# Fitting a minibinder to an actinomycete TIGR03067 protein

How does a small protein grip a surface where oily side chains lie among carboxylates? Covering hydrocarbon is usually favorable, but taking water away from a charge has a cost. That was the problem posed by this site on a TIGR03067 domain-containing protein from Actinomycetes.

The target sequence: MRRLTGRWRIVEMDLWDRDAIDLVEPGFIELAADGTGQFGFIAVRGWMDCRTIERDSRTAVGFSWDGDDEGDQVSGRGWAALAQDATLEGHLFIHRGDDSGFRAEPYDRADRREGR

The starting minibinder, 89 residues long: MGVDDLTPADRKRLVILLEFRSKKFMNNQGITVKPLSVEFYDEDGRLMARVVVRDENGKRYALYVPFEEVNGLPHPLVKPENVRVEILN

The predicted pose of the binder on its target:
């Protein structure tokens, strides 16, 4: 749980390359200890409602999300889990849209400056 | 804005958006697709895009997508009220 909190840089998605992921800003997912979160990729921004899933996968969350694609309402669900190499992996499902796996790394301080 | 006003960077940005939103549009219709091509053209002085997609059975569709200008930038309108869909095969 606590090891999932923080800002993560999305570095790979099954359906989109890096140029697409980072279209508007560096792709990211941010998880808070209170079960809230947010993400951004392509032109989508989502706000997350996270819950711990299964005790045997203690470093994992399932989530629903509600968001925006440049004025269009979008929503969905997904999950995120800590991998053994301390990366974040998961899957993001867009309601009546695509679903894609993703992989993320701890957000680099330099990447925050790059997004400007 | 017309086709001739699009820079290479504009075209790249719009292709990404058109492909993403066209897949979502078709998925909302219950049809999983992969985008095959994006072509920009002018129609009656308006910028348009033709997005060709193919479903899991090889059936192809063309989506005719208009744009709106927001702060000088074209934004594709991939919505039921704006997009015309043509079955190609």
């Amino acid at each position: 749980m606590r090891r999932l909190t923080g800002r993560w840089r999305i570095v790979e998605m099954d359906l989109w390359d890096r140029d697409a992921i980072d279209l508007v800003e560096p792709g990211f997912i941010e998880l808070a200890a209170d079960g809230t979160g947010q993400f951004g990729f392509i032109a989508v921004r989502g706000w997350m409602d996270c819950r711990t899933i299964e005790r045997d996968s203690r470093t994992a969350v399932g989530f629903s999300w509600d968001g925006d694609d440049e004025g269009d309402q979008v929503s969905g669900r997904g999950w995120a889990a800590l991998a053994q190499d301390a990366t974040l992996e998961g899957h993001l499902f867009i309601h009546r849209g695509d679903d894609s796996g993703f992989r993320a790394e701890p957000y680099d301080r330099a990447d925050r400056r790059e997004g400007r | 804005m017309g086709v001739d006003d699009l820079t290479p960077a504009d075209r790249k940005r719009l292709v990404i958006l058109l492909e993403f939103r066209s897949k979502k549009f078709m998925n909302n219709q219950g049809i999983t697709v992969k985008p095959l091509s994006v072509e920009f053209y002018d129609e009656d002085g308006r910028l348009m895009a033709r997005v060709v997609v193919r479903d899991e059975n090889g059936k192809r569709y063309a989506l005719y997508v208009p744009f709106e200008e927001v702060n000088g930038l074209p934004h594709p309108l991939v919505k039921p009220e704006n997009v015309r869909v043509e079955i190609l095969n």

Nobody measured binding here; every structure and outcome was a computational prediction. Each trial made one or more mutations in the template, meaning the best design up to that point, and was compared with it.

## His75Lys

The first trial modeled His75Lys, and it appeared to enhance binding. On the binder's fifth strand, histidine had made a hydrogen bond to target Glu70. Lysine bonded to that residue's backbone, and its long reach and positive charge probably suited the acidic loop. Lys75 became part of the template.

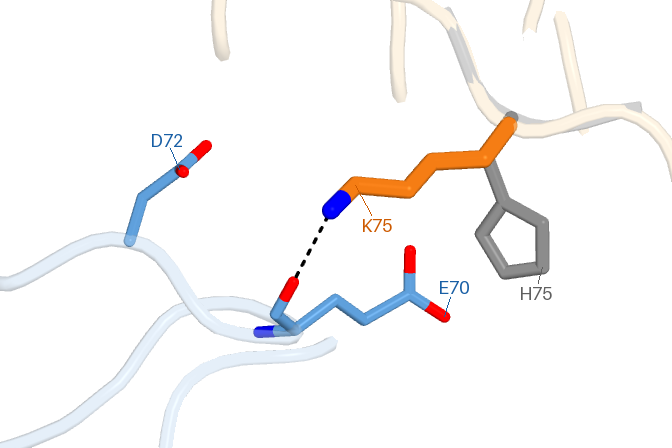
His75Lys, with the old side chain in gray, the new one in orange, and target Glu70 and Asp72 in blue. These views use one predicted model apiece and draw its polar contacts as dashes; the description keeps to bonds found in a majority of the models.

## Arg13Ile + Asn27Leu

Judged against the template, Arg13Ile + Asn27Leu greatly diminished predicted binding. Both positions lay on the binder's first helix. Isoleucine still touched target Leu23, while leucine kept asparagine's contact with target Gly97 and added Arg96. Elsewhere, binder Lys24 lost touch with target Ile94. Giving up charge and polarity near an acidic surface may have hurt, but neither mutation could be blamed individually.

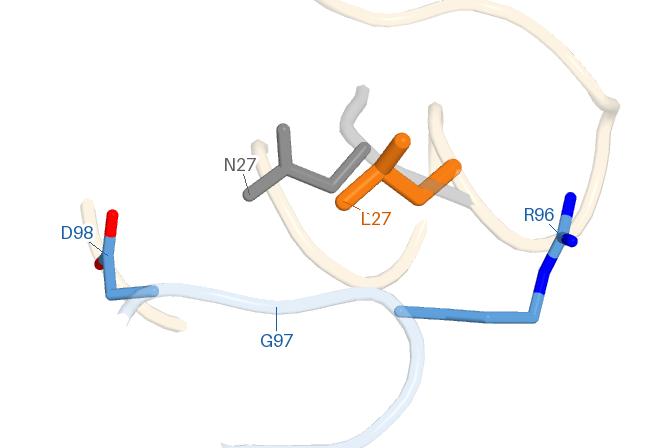
Asn27Leu with target Arg96, Gly97 and Asp98.

## Lys79His

Incorporating Lys79His was predicted to leave affinity about the same. This binder loop residue exchanged a salt bridge to target Asp72 for a hydrogen bond and close contact with the same aspartate. The trade was apparently even, and the template kept lysine.

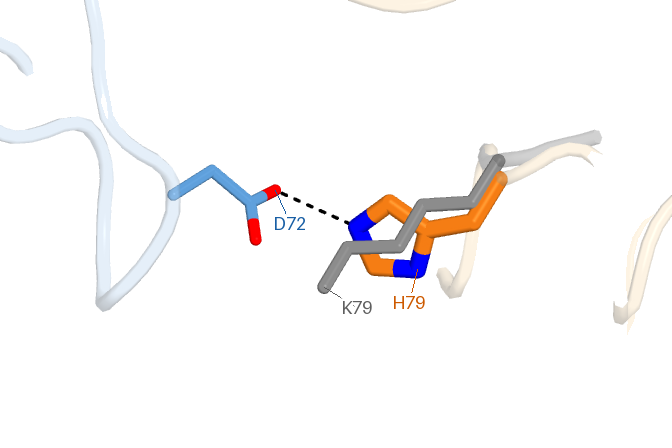
Lys79His beside target Asp72.

## Phe20Arg

Phe20Arg left the design a far weaker binder in the prediction. From the first helix, phenylalanine had nestled among target Trp16, Ile42, Val44 and Ile94. With arginine, the binder could not be placed reliably, so there were no new contacts to interpret. The likely trouble was putting a charged group where a hydrophobic patch had held an aromatic ring.

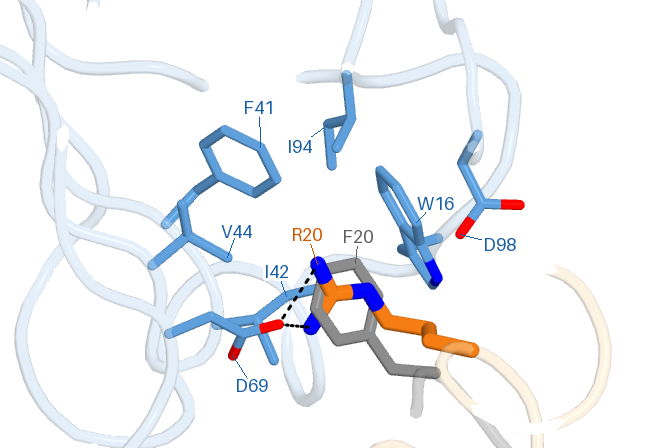
Phe20Arg with target Trp16, Phe41, Ile42, Val44, Asp69, Ile94 and Asp98.

## Arg21Gln

Modeled next was Arg21Gln, which appeared to impair binding severely. Arginine, on the first helix, had formed salt bridges with target Asp69 and Glu70; glutamine managed only a hydrogen bond to Glu70. Binder Lys24 also parted from target Ile94, and a backbone hydrogen bond between binder Asn28 and target Arg96 disappeared. A neutral amide seemed a poor substitute for a cation beside adjacent carboxylates.

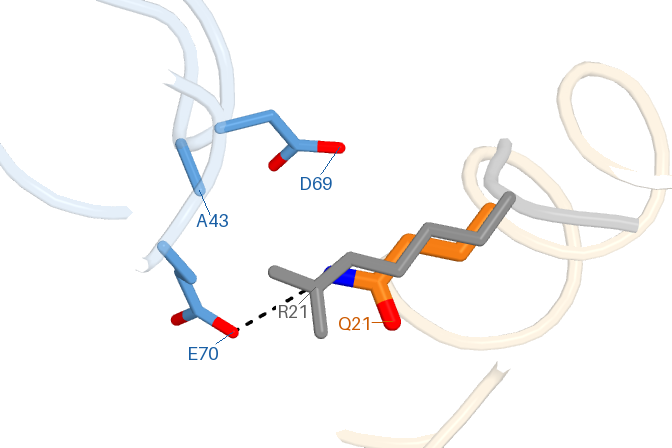
Arg21Gln with target Ala43, Asp69 and Glu70.

## Lys75Asn

Compared with the template, Lys75Asn gave much poorer computed binding. Lysine's hydrogen bond to the backbone of target Glu70 was gone, and asparagine only grazed that residue. Binder Lys24 again lost target Ile94. Asparagine was probably too short to make the kind of bond that both histidine and lysine had supplied.

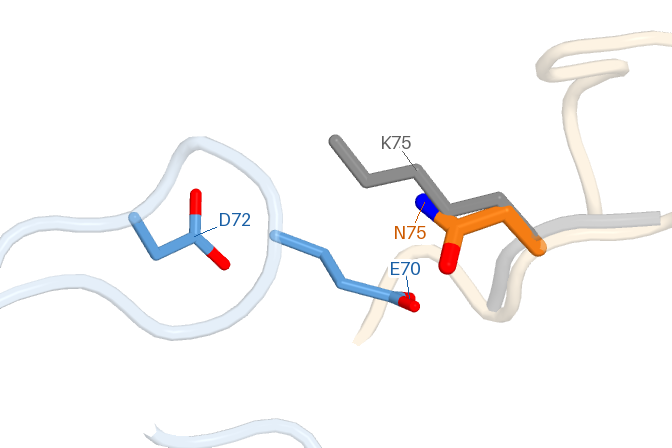
Lys75Asn with target Glu70 and Asp72.

## Ile16Val

Introducing Ile16Val reduced predicted affinity. Either side chain, projecting from the binder's first helix, rested against target Ala20 and Leu23, so the contact partners did not explain the drop. Valine, one carbon smaller, may have filled the space less snugly.

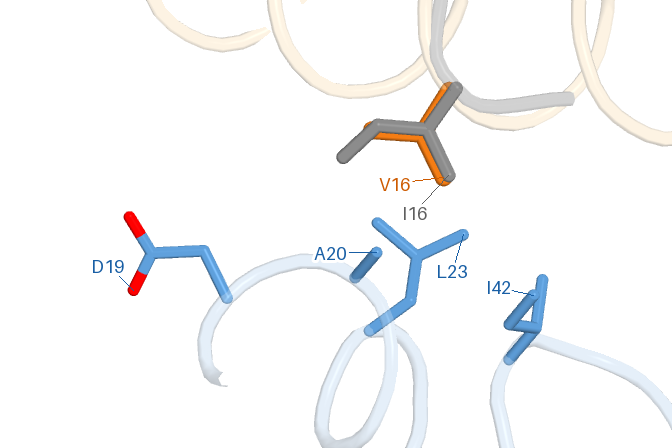
Ile16Val with target Asp19, Ala20, Leu23 and Ile42.

## Ile16Val + Lys79His

Ile16Val + Lys79His made for a weaker predicted binder. Valine kept target Ala20 and Leu23 as neighbors, and histidine again replaced the salt bridge to target Asp72 with a hydrogen bond and close contact. Binder Arg13 gained a salt bridge to target Glu70, while binder Lys24 lost target Ile94. Given how each mutation had fared alone, valine was the likelier cause.

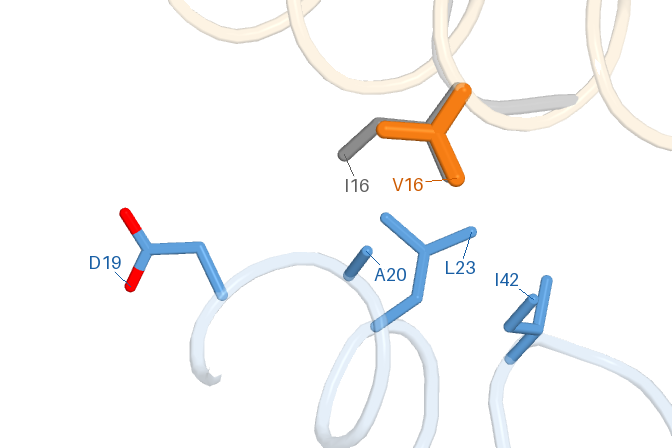
Ile16Val in the double mutant, with target Asp19, Ala20, Leu23 and Ile42.

## Lys24Arg + Asn27Lys

This trial modeled Lys24Arg + Asn27Lys, and the pair appeared to strengthen binding. On the first helix, binder Lys24 had touched target Val74 and Ile94. Arginine kept Val74, gave up Ile94, and lay against target Asp69 in a new salt bridge. At binder position 27, the contact shifted from target Gly97 to Arg96. The added charge pairing offered a plausible explanation, although neither mutation was tried alone. Both entered the template.

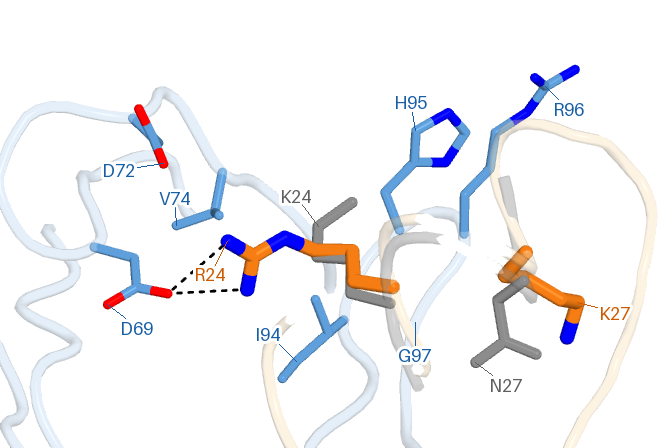
Lys24Arg + Asn27Lys with target Asp69, Asp72, Val74, Ile94, His95, Arg96 and Gly97.

## Arg21His

Against this updated template, Arg21His sharply diminished predicted binding. Histidine touched and hydrogen-bonded to target Asp69, but arginine's salt bridges to Asp69 and Glu70 were lost, as was a contact between binder Asn28 and target Arg96. Shorter than arginine and mostly uncharged, histidine probably shared glutamine's shortcomings.

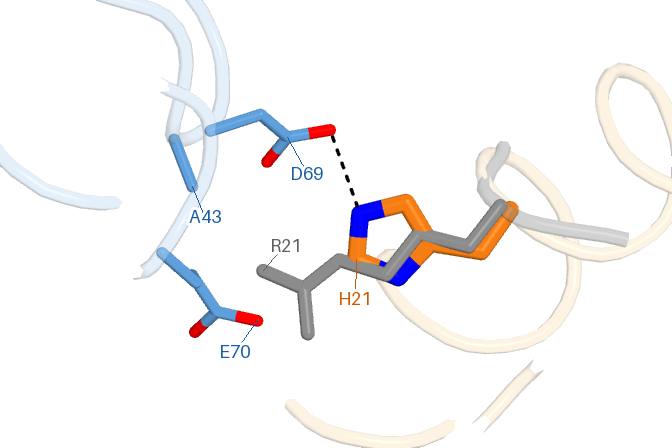
Arg21His with target Ala43, Asp69 and Glu70.

## Arg21Tyr + Lys27Asn

Incorporating Arg21Tyr + Lys27Asn was predicted to cut affinity steeply. In the template, arginine had paired with target Asp69 and Glu70, and lysine had leaned on target Arg96. The variant yielded no trustworthy arrangement of the complex. Earlier templates had accommodated Asn27, so suspicion fell mainly on the loss of Arg21, though this trial could not separate them.

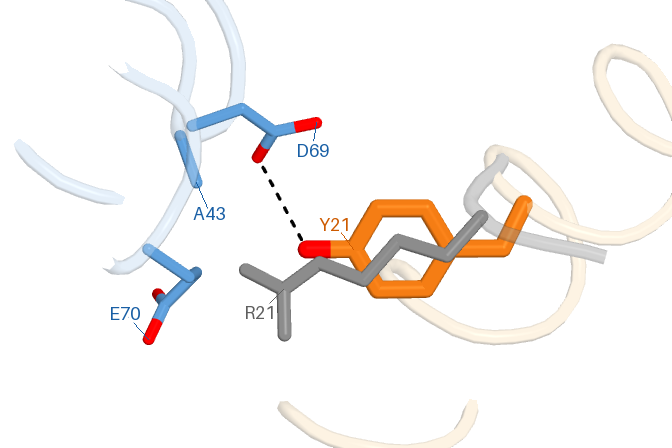
Arg21Tyr with target Ala43, Asp69 and Glu70.

## Lys23Arg

Lys23Arg left the design a stronger binder, as computed. At this first-helix position, both residues lay against target Asp98 and formed a salt bridge with it, so no new partner accounted for the gain. Arginine's flat guanidinium group may have met the carboxylate with better hydrogen-bond geometry. Arg23 was carried forward.

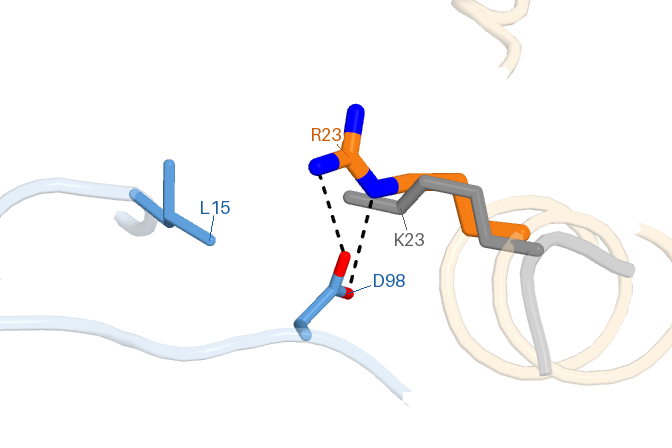
Lys23Arg with target Leu15 and Asp98.

## Lys79His on the updated template

Lys79His was modeled again in this new setting, and it appeared to leave binding essentially unaffected. Once more, the salt bridge with target Asp72 gave way to a hydrogen bond and direct contact. The intervening helix mutations had apparently not changed what this loop position tolerated. Lys79 stayed.

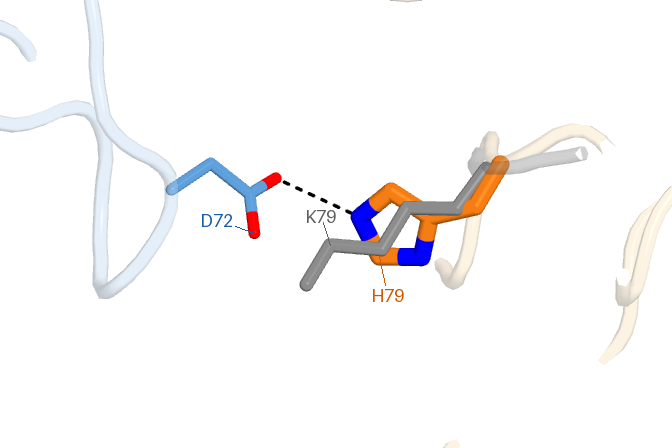
Lys79His in the updated template, beside target Asp72.

## Ser22Val + Val38Ile

Relative to the template, Ser22Val + Val38Ile brought no appreciable change in predicted binding. Binder position 22 sat on the first helix and position 38 on the first strand, and neither consistently touched the target before or after. The added hydrocarbon presumably had nothing on the target to engage, and neither mutation was kept.

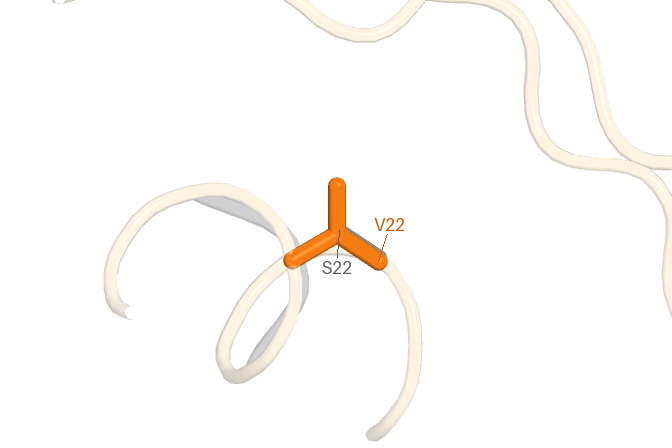
Ser22Val, with no target residue near enough to be drawn.

## Phe20Ala + Arg21His

Introducing Phe20Ala + Arg21His drastically lowered computed affinity. It removed both the ring that had met target Trp16, Ile42, Val44 and Ile94 and the charge that had paired with target Asp69 and Glu70. The resulting placement was too uncertain to read. Arg21His had been very damaging alone, so alanine's own cost remained unknown.

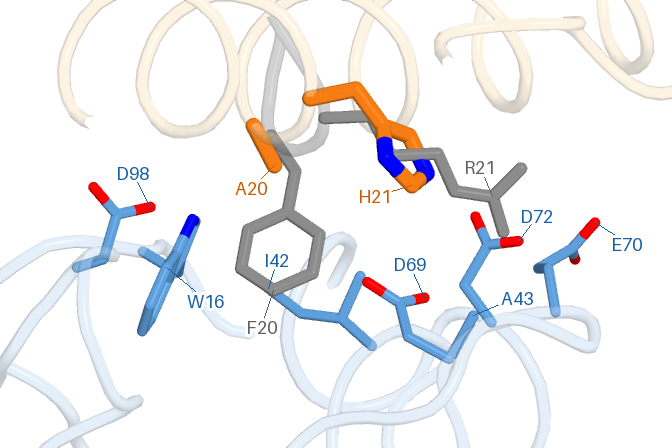
Phe20Ala + Arg21His with target Trp16, Ile42, Ala43, Asp69, Glu70, Asp72 and Asp98.

## Lys12Arg

Lys12Arg left the design about as good a binder in the prediction. Lysine, early in the first helix, had lain against target Asp19 in a salt bridge, whereas arginine found no lasting target contact. That bridge seemed to contribute little, perhaps because water competed well for both charges. The template was unchanged.

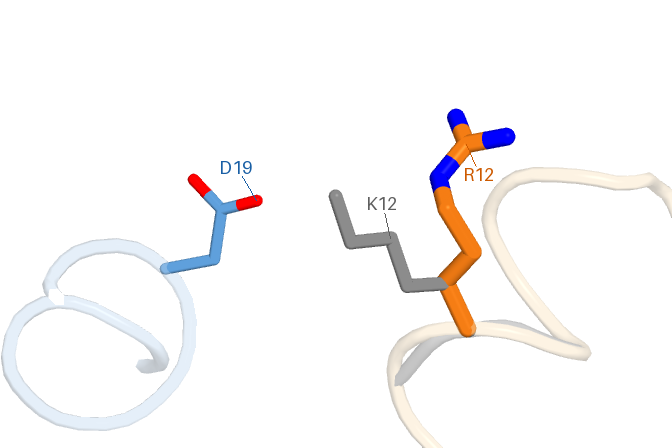
Lys12Arg with target Asp19.

## Lys12Asn

When Lys12Asn was modeled, binding appeared roughly unaltered. Asparagine also let go of target Asp19 without finding another regular partner, while binder Asn28 gained a hydrogen bond to target Arg96. That bond may have compensated, but the two substitutions together suggested that the Asp19 bridge was dispensable. Lys12 remained.

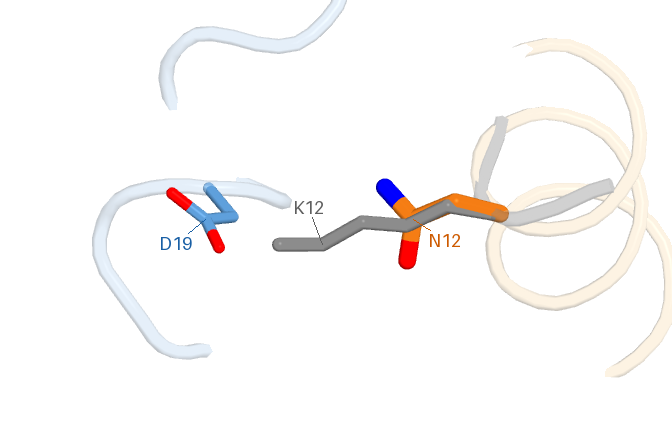
Lys12Asn with target Asp19.

## Lys27Ser

Judged against the template, Lys27Ser made little difference to predicted binding. In this template, lysine touched target Arg96 and Gly97. Serine kept the Gly97 contact and hydrogen-bonded to the Arg96 backbone. A small polar residue thus seemed to serve as well as a long cation, hinting that the earlier paired gain owed more to binder Arg24. Serine was not adopted.

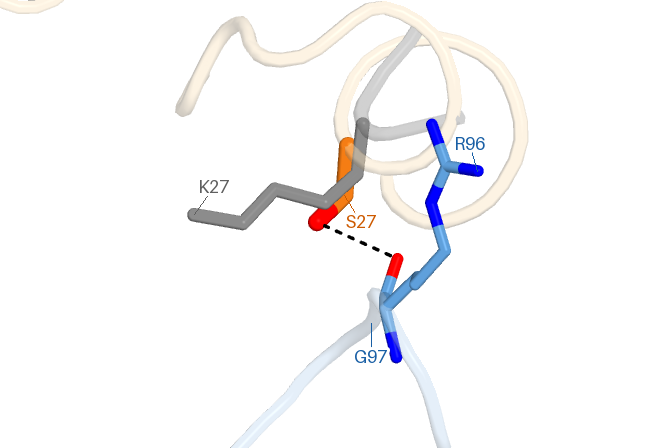
Lys27Ser with target Arg96 and Gly97.

## His75Lys + Lys24Arg + Asn27Lys + Lys23Arg

The best design overall carried His75Lys + Lys24Arg + Asn27Lys + Lys23Arg. Its predicted binding was far better than that of the starting design, and its interface was modeled with confidence.

Its sequence: MGVDDLTPADRKRLVILLEFRSRRFMKNQGITVKPLSVEFYDEDGRLMARVVVRDENGKRYALYVPFEEVNGLPKPLVKPENVRVEILN

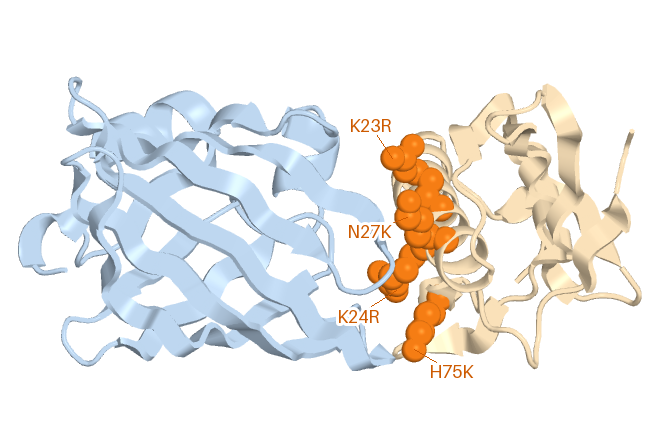
The whole final complex, with the target in pale blue, the binder in pale orange, and side chains that differ from the start as orange spheres.

## What this target wants from a binder

The predictions favored a helix that laid hydrophobic side chains on the oily part of the site and met the nearby acids with long cations. Binder Phe20 covered target Trp16, Ile42, Val44 and Ile94. Binder Ile16 suited target Ala20 and Leu23 better than valine did. Binder Arg13 and Leu17 also touched target Leu23, though neither was tested alone.

Among the charges, binder Arg21, facing target Asp69 and Glu70, tolerated none of the replacements tried. Arginine was also preferred to lysine at binder position 23, opposite target Asp98, and probably at 24, opposite target Asp69. Beyond the helix, lysine did best at binder position 75, reaching the backbone of target Glu70.

Other binder positions were more forgiving: 12 accepted arginine or asparagine, 27 accepted serine, and 79 accepted histidine, while changing 22 and 38 together made little difference. A salt bridge in a structure was therefore no guarantee that the residue mattered.

What the predictions argued against was putting a charge in place of the binder's Phe20, trimming Ile16, shortening Lys75 to asparagine, making positions 13 and 27 hydrophobic together, or giving up the charge and reach of Arg21.